# Interface changes in a minibinder against a PqqD family chaperone

The starting design was a 70-residue minibinder that rested two helices and a short strand against the strands and loops of its target, a PqqD family peptide modification chaperone from Sphingomonadales.

Target sequence: MDKNAKVETSDDVVSRSVGGEAVLLNLSSGTYFGLNEVGSAIWELLDKQSLNLAGICDQIEEEFDVTRDQLESDVAALVEKLLENDLLITSSDA

Starting design: MSEKTKRRIKTLKKLLKLFDEDFEEVREEYVKLIGGDPDYNSEENLIKFAKKYKKPMKELAEEALEKLLN

Target residues are labelled as such; all others belong to the binder. L33 in the strand and the nearby G35 paired with the backbone of target Y32, a residue also contacted by L15, F19 and M57. In helix 1, K4 and R8 formed salt bridges with target D12. Helix 3 set L60 against target V14, S15, V23 and L25, flanked by salt bridges from K52 to target E21 and from E59 and E63 to target R16.

All structures and effects on binding were computed, and none has been tested experimentally. Each variant was made from the best design so far, called the working design.

## 1. Y53W

The helix 3 change Y53W was predicted to be tolerated, with about the same affinity. Tyrosine had touched target V18 and V23 and hydrogen-bonded to target E21. Tryptophan gave up that bond but lay against all three residues and target A22, so broader packing may have offset the loss. Y53 was retained.

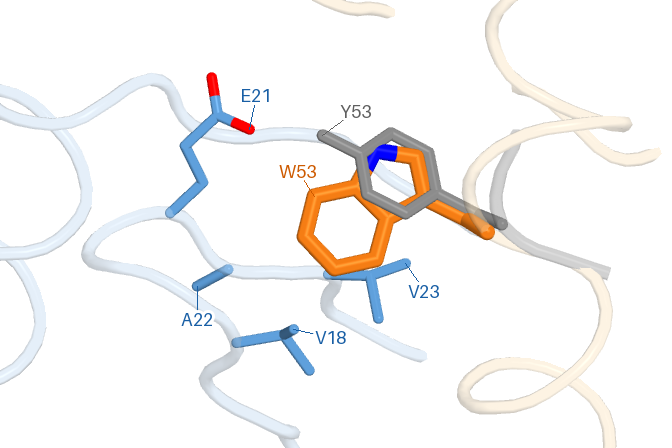
Y53W beside target V18, E21, A22 and V23, with the old side chain in gray, the new one in orange and target residues in blue. These views use one predicted model apiece and draw its polar contacts as dashes; the description keeps to bonds found in a majority of the models.

## 2. F49T

With F49T in helix 3, predicted binding was weaker. The phenylalanine ring had covered target G34, whereas threonine made no lasting contact, and M57 lost its backbone hydrogen bond to target Y32. Glycine leaves the target backbone exposed, which probably suits a broad ring better than a short polar side chain. Although some contacts appeared elsewhere, the change was dropped.

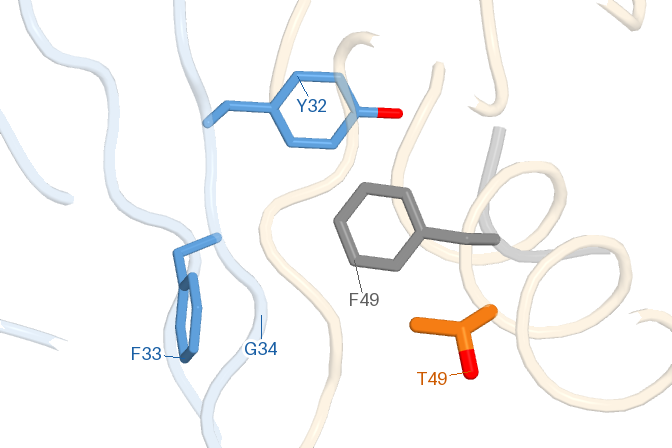
F49T near target Y32, F33 and G34.

## 3. G36S, Y53H and M57Y

Combining G36S in a loop with Y53H and M57Y in helix 3 gave a strongly negative predicted effect. G36 had only grazed target F33 and N85, while Y53 and M57 had engaged the target strands. The variant could not be placed reliably, so no single change could be blamed, and none was kept.

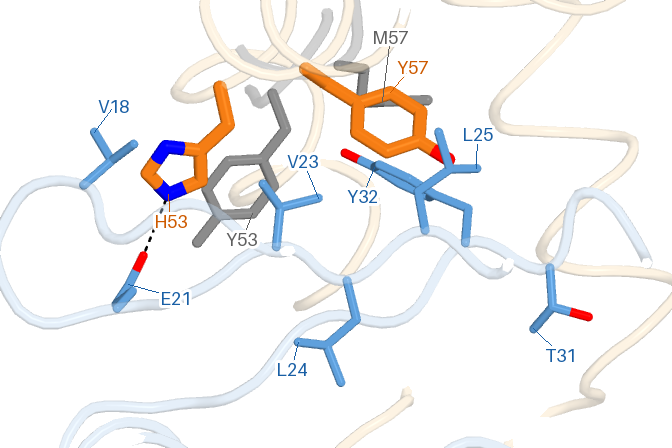
Y53H and M57Y with target V18, E21, V23 and Y32.

## 4. D37E

The loop change D37E left predicted affinity essentially unchanged. Aspartate had made no persistent contact, while glutamate, one methylene longer, reached target F33. Meanwhile L33 stopped packing against target Y32, and the gain and loss may have cancelled. The working design stayed as it was.

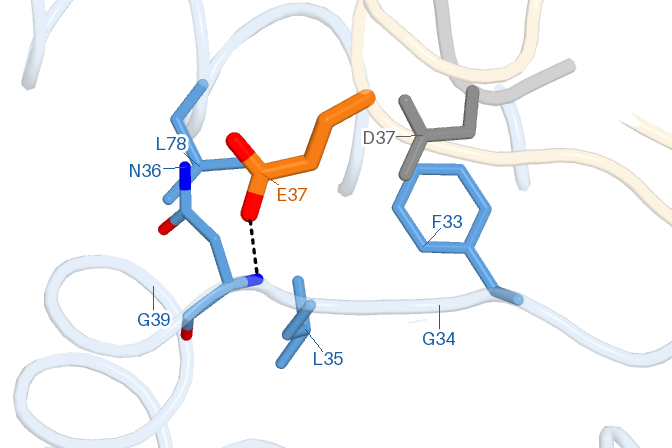
D37E alongside target F33, G34, L35 and N36.

## 5. L33G

The strand variant L33G underperformed in silico and was set aside. Leucine had supplied both packing and a backbone hydrogen bond to target Y32. With glycine the binder shifted, leaving position 33 only brushing target D74 and bringing I34 against target V38 and D74. Glycine is flexible and forms strands poorly, which may have loosened the pairing.

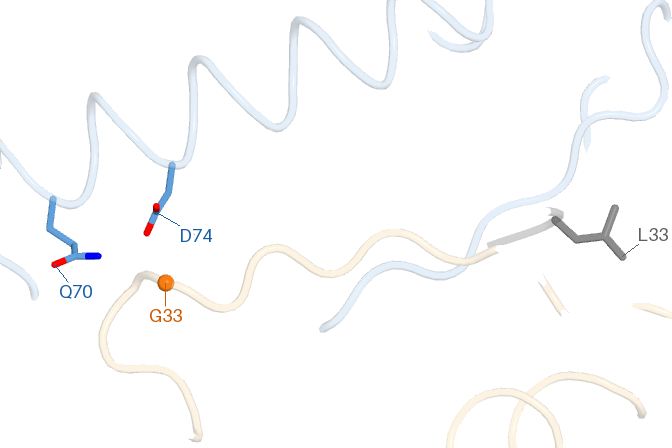
L33G near target Q70 and D74, with the old binder superimposed on the new pose.

## 6. G36S, P38D and M57Y

Predicted affinity was lower when the loop changes G36S and P38D accompanied M57Y. Neither new loop residue engaged the target. Y57 contacted target V23, L25 and Y32 and hydrogen-bonded to the backbone of target F33 and G34. However, the binder moved, separating F49 from target G34 and L60 from target V23. The larger ring may have displaced its neighbors, though its effect was not isolated. All three changes were discarded.

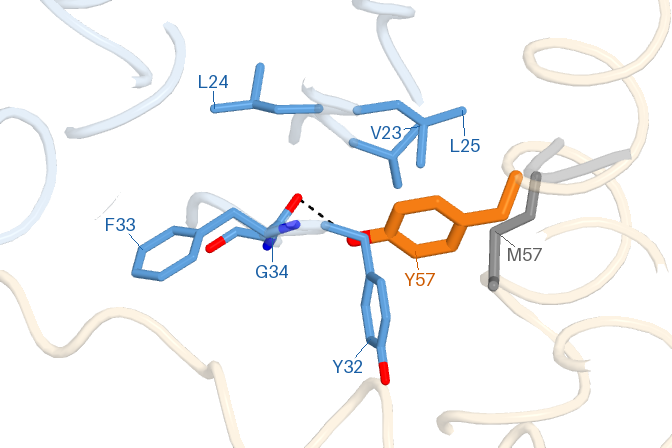
M57Y among target V23, L25, Y32, F33 and G34.

## 7. R8K, M57F and L60N

Together, R8K in helix 1 and M57F and L60N in helix 3 were predicted to be highly damaging, and they were not adopted. The original residues had held target D12, Y32 and the patch around V14, respectively. No dependable binding arrangement emerged for the variant. Polar asparagine is a plausible mismatch for that largely nonpolar patch, but three contact sites were altered at once.

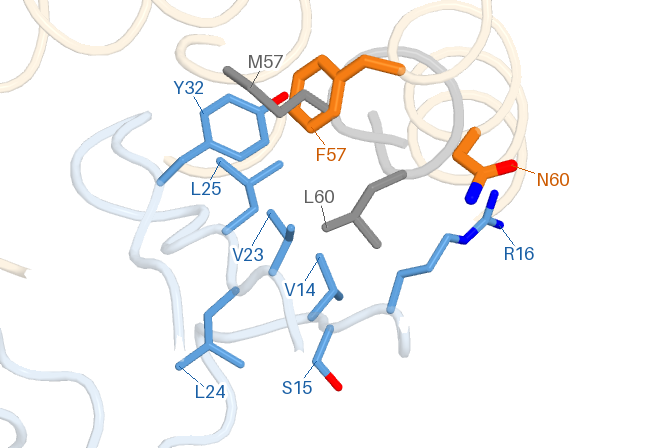
L60N and M57F with target V14, V23, L25 and Y32, the variant overlaid on the earlier design's pose.

## 8. D37E, M57Q and A64T

A variant carrying D37E with the helix 3 changes M57Q and A64T had much weaker predicted binding and was rejected. Its position on the target was uncertain. Because D37E alone had been tolerated, suspicion fell on the other two: glutamine put a polar amide where methionine had met target Y32, and threonine, a poorer helix former, replaced an alanine that skimmed target V14 and L27.

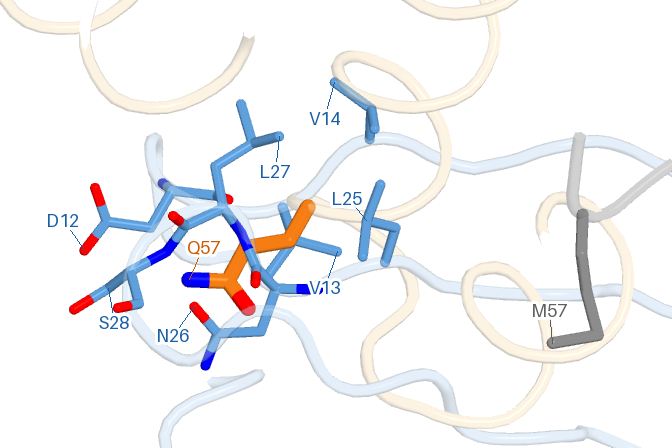
M57Q with target V14, L25 and L27, the variant superimposed on the earlier design's pose.

## 9. L33Q, L60D and A64L

The predicted effect of L33Q in the strand with L60D and A64L in helix 3 was strongly negative. L33 had lain against target Y32, and L60 against target V14, V23 and L25, while A64 sat at the margin. The variant had no well-defined placement. Burying the charge of D60 would probably be costly, although the other changes may have contributed. None was carried forward.

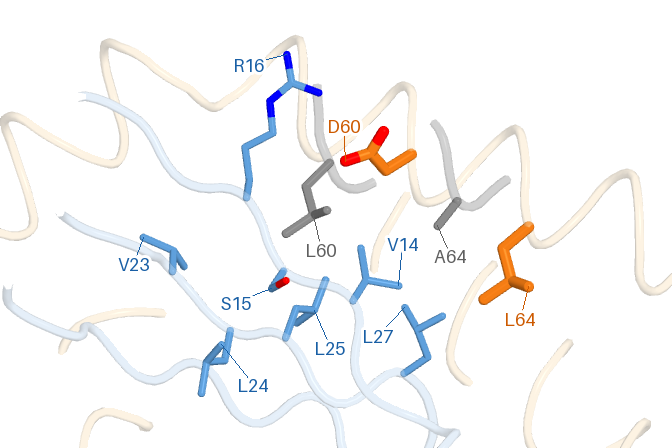
L60D and A64L facing target V14, V23, L25 and L27.

## 10. T11I

Predicted affinity was higher with T11I in helix 1. Threonine had made only glancing contact with target L27 and G30, whereas isoleucine settled against target S28. The larger, nonpolar side chain probably filled the space beside this target loop more fully. T11I entered the working design.

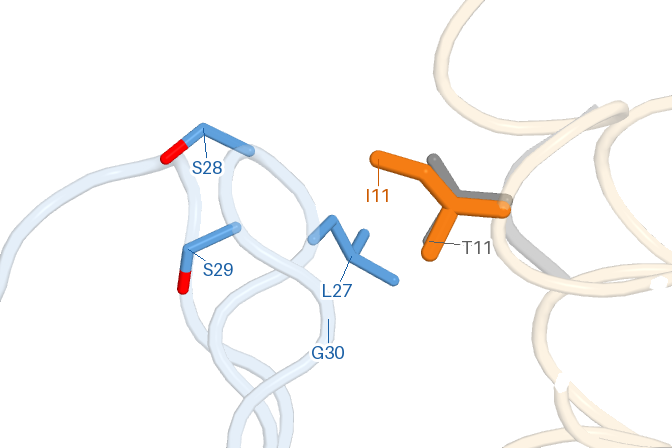
T11I beside target L27, S28, S29 and G30.

## 11. R8Y, G36D and E63K

With R8Y in helix 1, G36D in a loop and E63K in helix 3, the binder greatly underperformed in silico. R8 and E63 had formed salt bridges with target D12 and R16, respectively, and G36 had lightly touched target F33, K81 and N85. No reliable complex was obtained. Repulsion between K63 and target R16 was one possible cause, but the changes were not separated, and all were dropped.

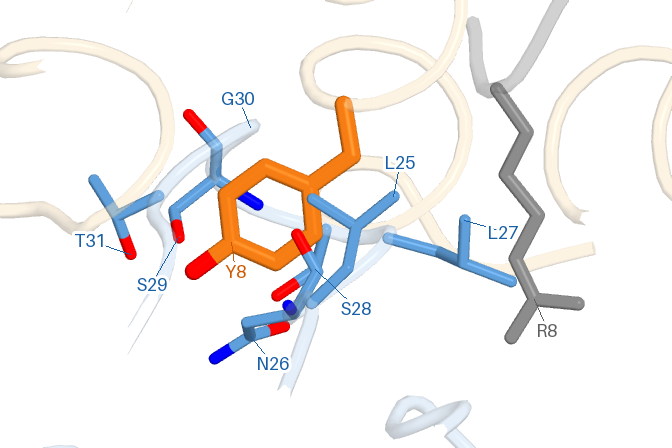
R8Y with target N26, L27 and S28, the variant placed on the earlier design's pose.

## 12. L60E

On its own, L60E in helix 3 was predicted to be severely damaging. Leucine had nestled among target V14, S15, R16, V23 and L25, and with glutamate the binder could no longer be positioned with confidence. Despite the positive charge of target R16, this site appeared to require a hydrophobic side chain, consistent with the variants containing L60N and L60D. Leucine stayed.

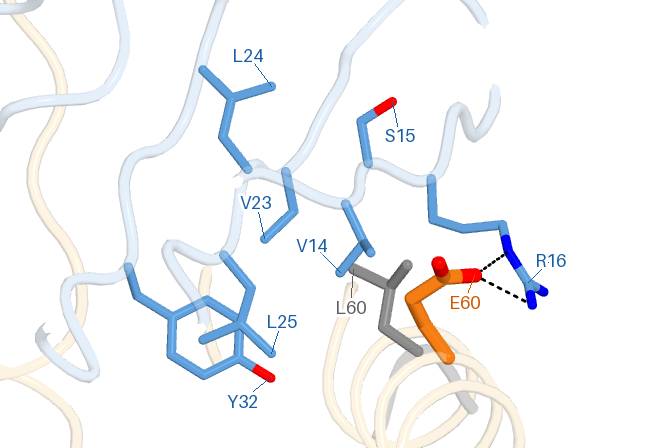
L60E among target V14, S15, R16, V23 and L25.

## 13. R8Y, R27Y and Y30N

The combination of R8Y in helix 1, R27Y in helix 2 and Y30N in a loop was predicted to be advantageous, and it became the working design. Y8 replaced the salt bridge to target D12 with a hydrogen bond and lay across target D12, L27 and S28. Position 27 had no stable contact before or after. Unlike the tyrosine it replaced, N30 engaged the target, hydrogen-bonding to the backbone of target G30 and pairing with that of target Y32.

The binder also shifted, so that K32 paired with target Y32 while L33 and G35 let go of it. This new strand register and the Y8 contacts could both have contributed.

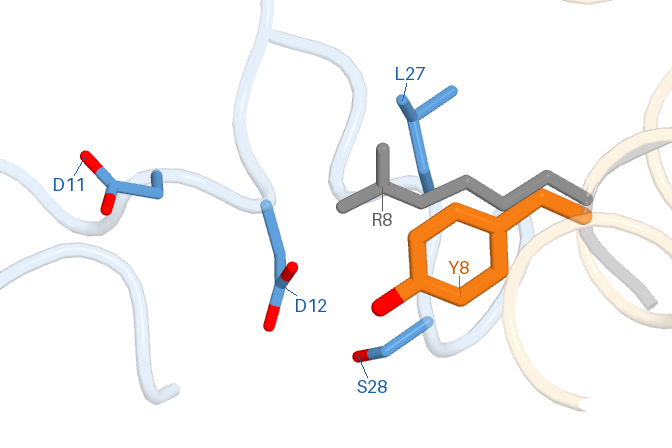
R8Y next to target D11, D12, L27 and S28.

## 14. Y8S

Predicted binding was much weaker after Y8S in helix 1, so tyrosine was kept. Its ring had spanned target D12, L27 and S28, and the serine variant had no trustworthy placement. Serine retains a hydroxyl but lacks the reach and surface of tyrosine or the earlier arginine, suggesting that this position needed a large side chain.

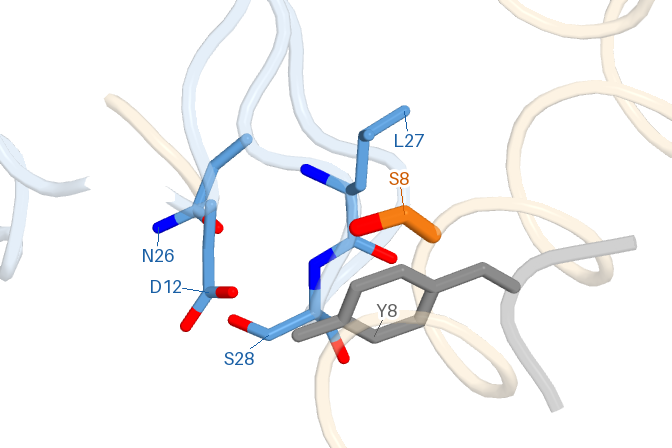
Y8S with target D12, L27 and S28, the variant overlaid on the earlier design's pose.

## 15. M57Y

Introduced alone, M57Y in helix 3 gave far lower predicted affinity. Methionine had packed against target Y32 and made a backbone hydrogen bond with it. Tyrosine instead bonded to the backbone of target L24 and F33 while touching target V23, L24 and Y32. These contacts did not explain the large loss, though a rigid ring may fit here less well than a flexible chain. M57 remained.

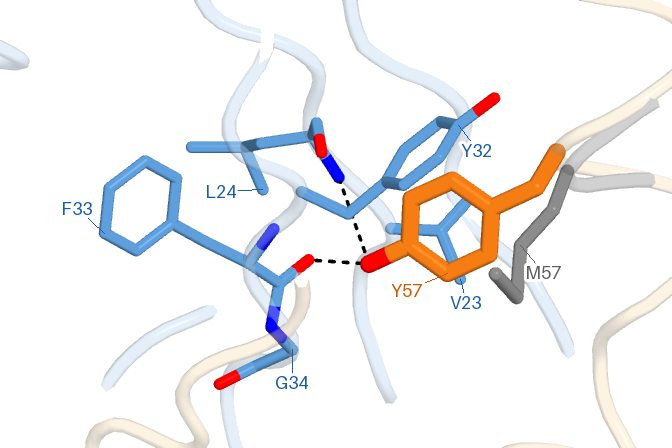
M57Y with target V23, L24, Y32 and F33.

## 16. L46I, Y53N and K54Y

A variant with three helix 3 changes, L46I, Y53N and K54Y, outperformed the working design in silico and replaced it. Positions 46 and 54 had no sustained target contact in either design. N53 still touched target V23 but lacked the contacts of tyrosine with target V18 and E21. Nearby, F49 gained target F33 and K52 recovered its salt bridge with target E21, while in helix 1 R7 lost a hydrogen bond to target S28. A smaller residue at 53 may have let its neighbors settle, but the gain could not be assigned to one change.

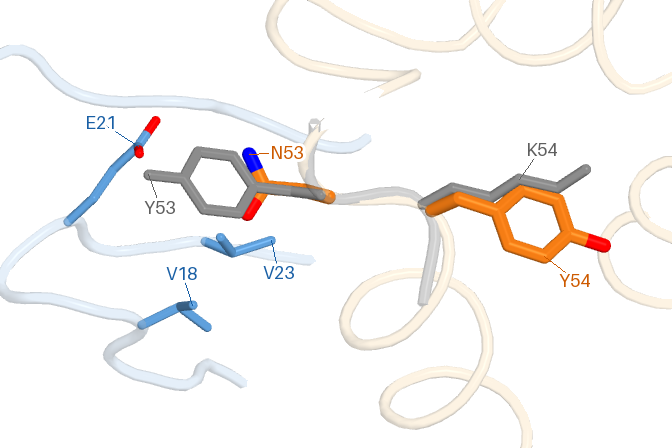
Y53N and K54Y with target V18, E21 and V23.

## 17. V26N, I34T and N53K

For V26N in helix 2, I34T in the strand and N53K in helix 3, the predicted effect was sharply negative, and none was retained. By now I34 paired with the backbone of target G34 and N36 and sat among target F33, L35, K81, L82 and N85. Threonine kept only the bond to target G34 and the packing with target L35 and K81. Position 26 lost a faint contact with target Y32, whereas K53 added a salt bridge to target E21 and a hydrogen bond to target V18. Poorer filling of the largely hydrophobic site around I34 was a likely, though unisolated, cause.

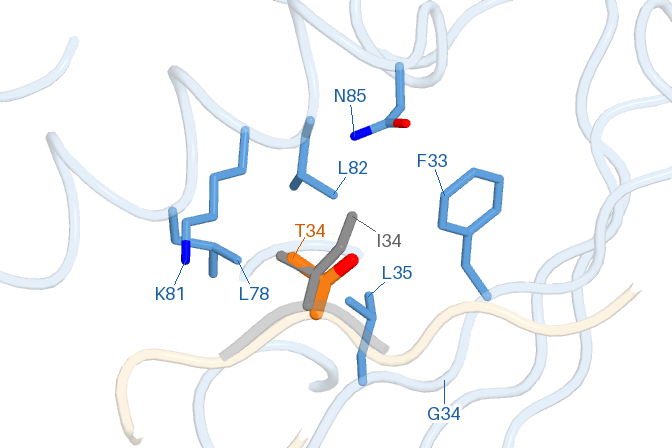
I34T among target F33, L35, K81, L82 and N85.

## 18. Y40F

The loop change Y40F made little difference to predicted binding. Phenylalanine preserved the packing against target L35 and N36 but lost the hydrogen bonds to their backbone, while R7 regained its bond to target S28. The ring may have mattered more than the hydroxyl, or the restored bond may have compensated. The working design kept Y40.

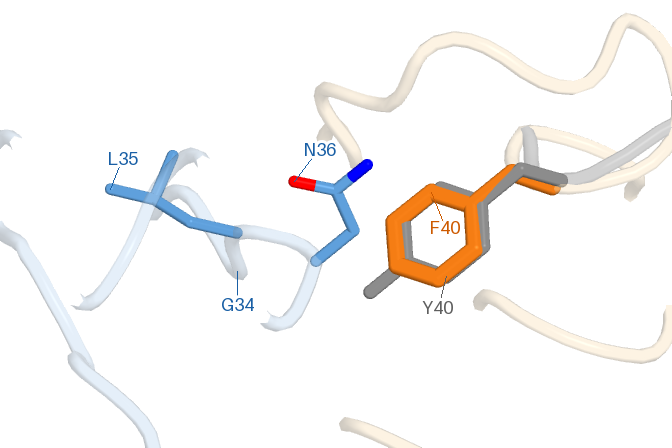
Y40F beside target G34, L35 and N36.

## The final design

Variant 16 was the best overall, with predicted binding far stronger than that of the starting design. It carried R8Y, T11I, R27Y, Y30N, L46I, Y53N and K54Y.

Final sequence: MSEKTKRYIKILKKLLKLFDEDFEEVYEENVKLIGGDPDYNSEENIIKFAKKNYKPMKELAEEALEKLLN

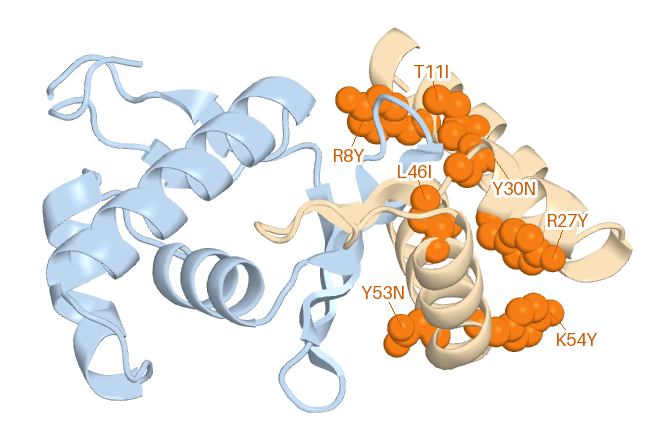
The whole final complex, with the target in pale blue, the binder in pale orange and side chains that differ from the start as orange spheres.

## What the predictions favor

The predictions favor a binder that pairs its backbone with target Y32, G34 and N36, here through N30, K32 and I34, and surrounds that pairing with hydrophobic side chains. These include flexible methionine at 57 against target Y32, leucine at 60 against target V14 and V23, an aromatic ring at 49 over target G34, and probably isoleucine at 34 toward target L35 and L82. Along the target loop containing L27 and S28, they favor a large residue such as tyrosine at 8 and a nonpolar one at 11. Salt bridges to target D12, R16 and E21 border the interface, and positions 37, 40 and 53 allow some variation.

The predictions argue against charge at 60, tyrosine at 57, glycine at 33, and small polar residues at 8 or 49. Added hydrogen bonds or salt bridges should not be expected to make up for disturbing the central hydrophobic contacts.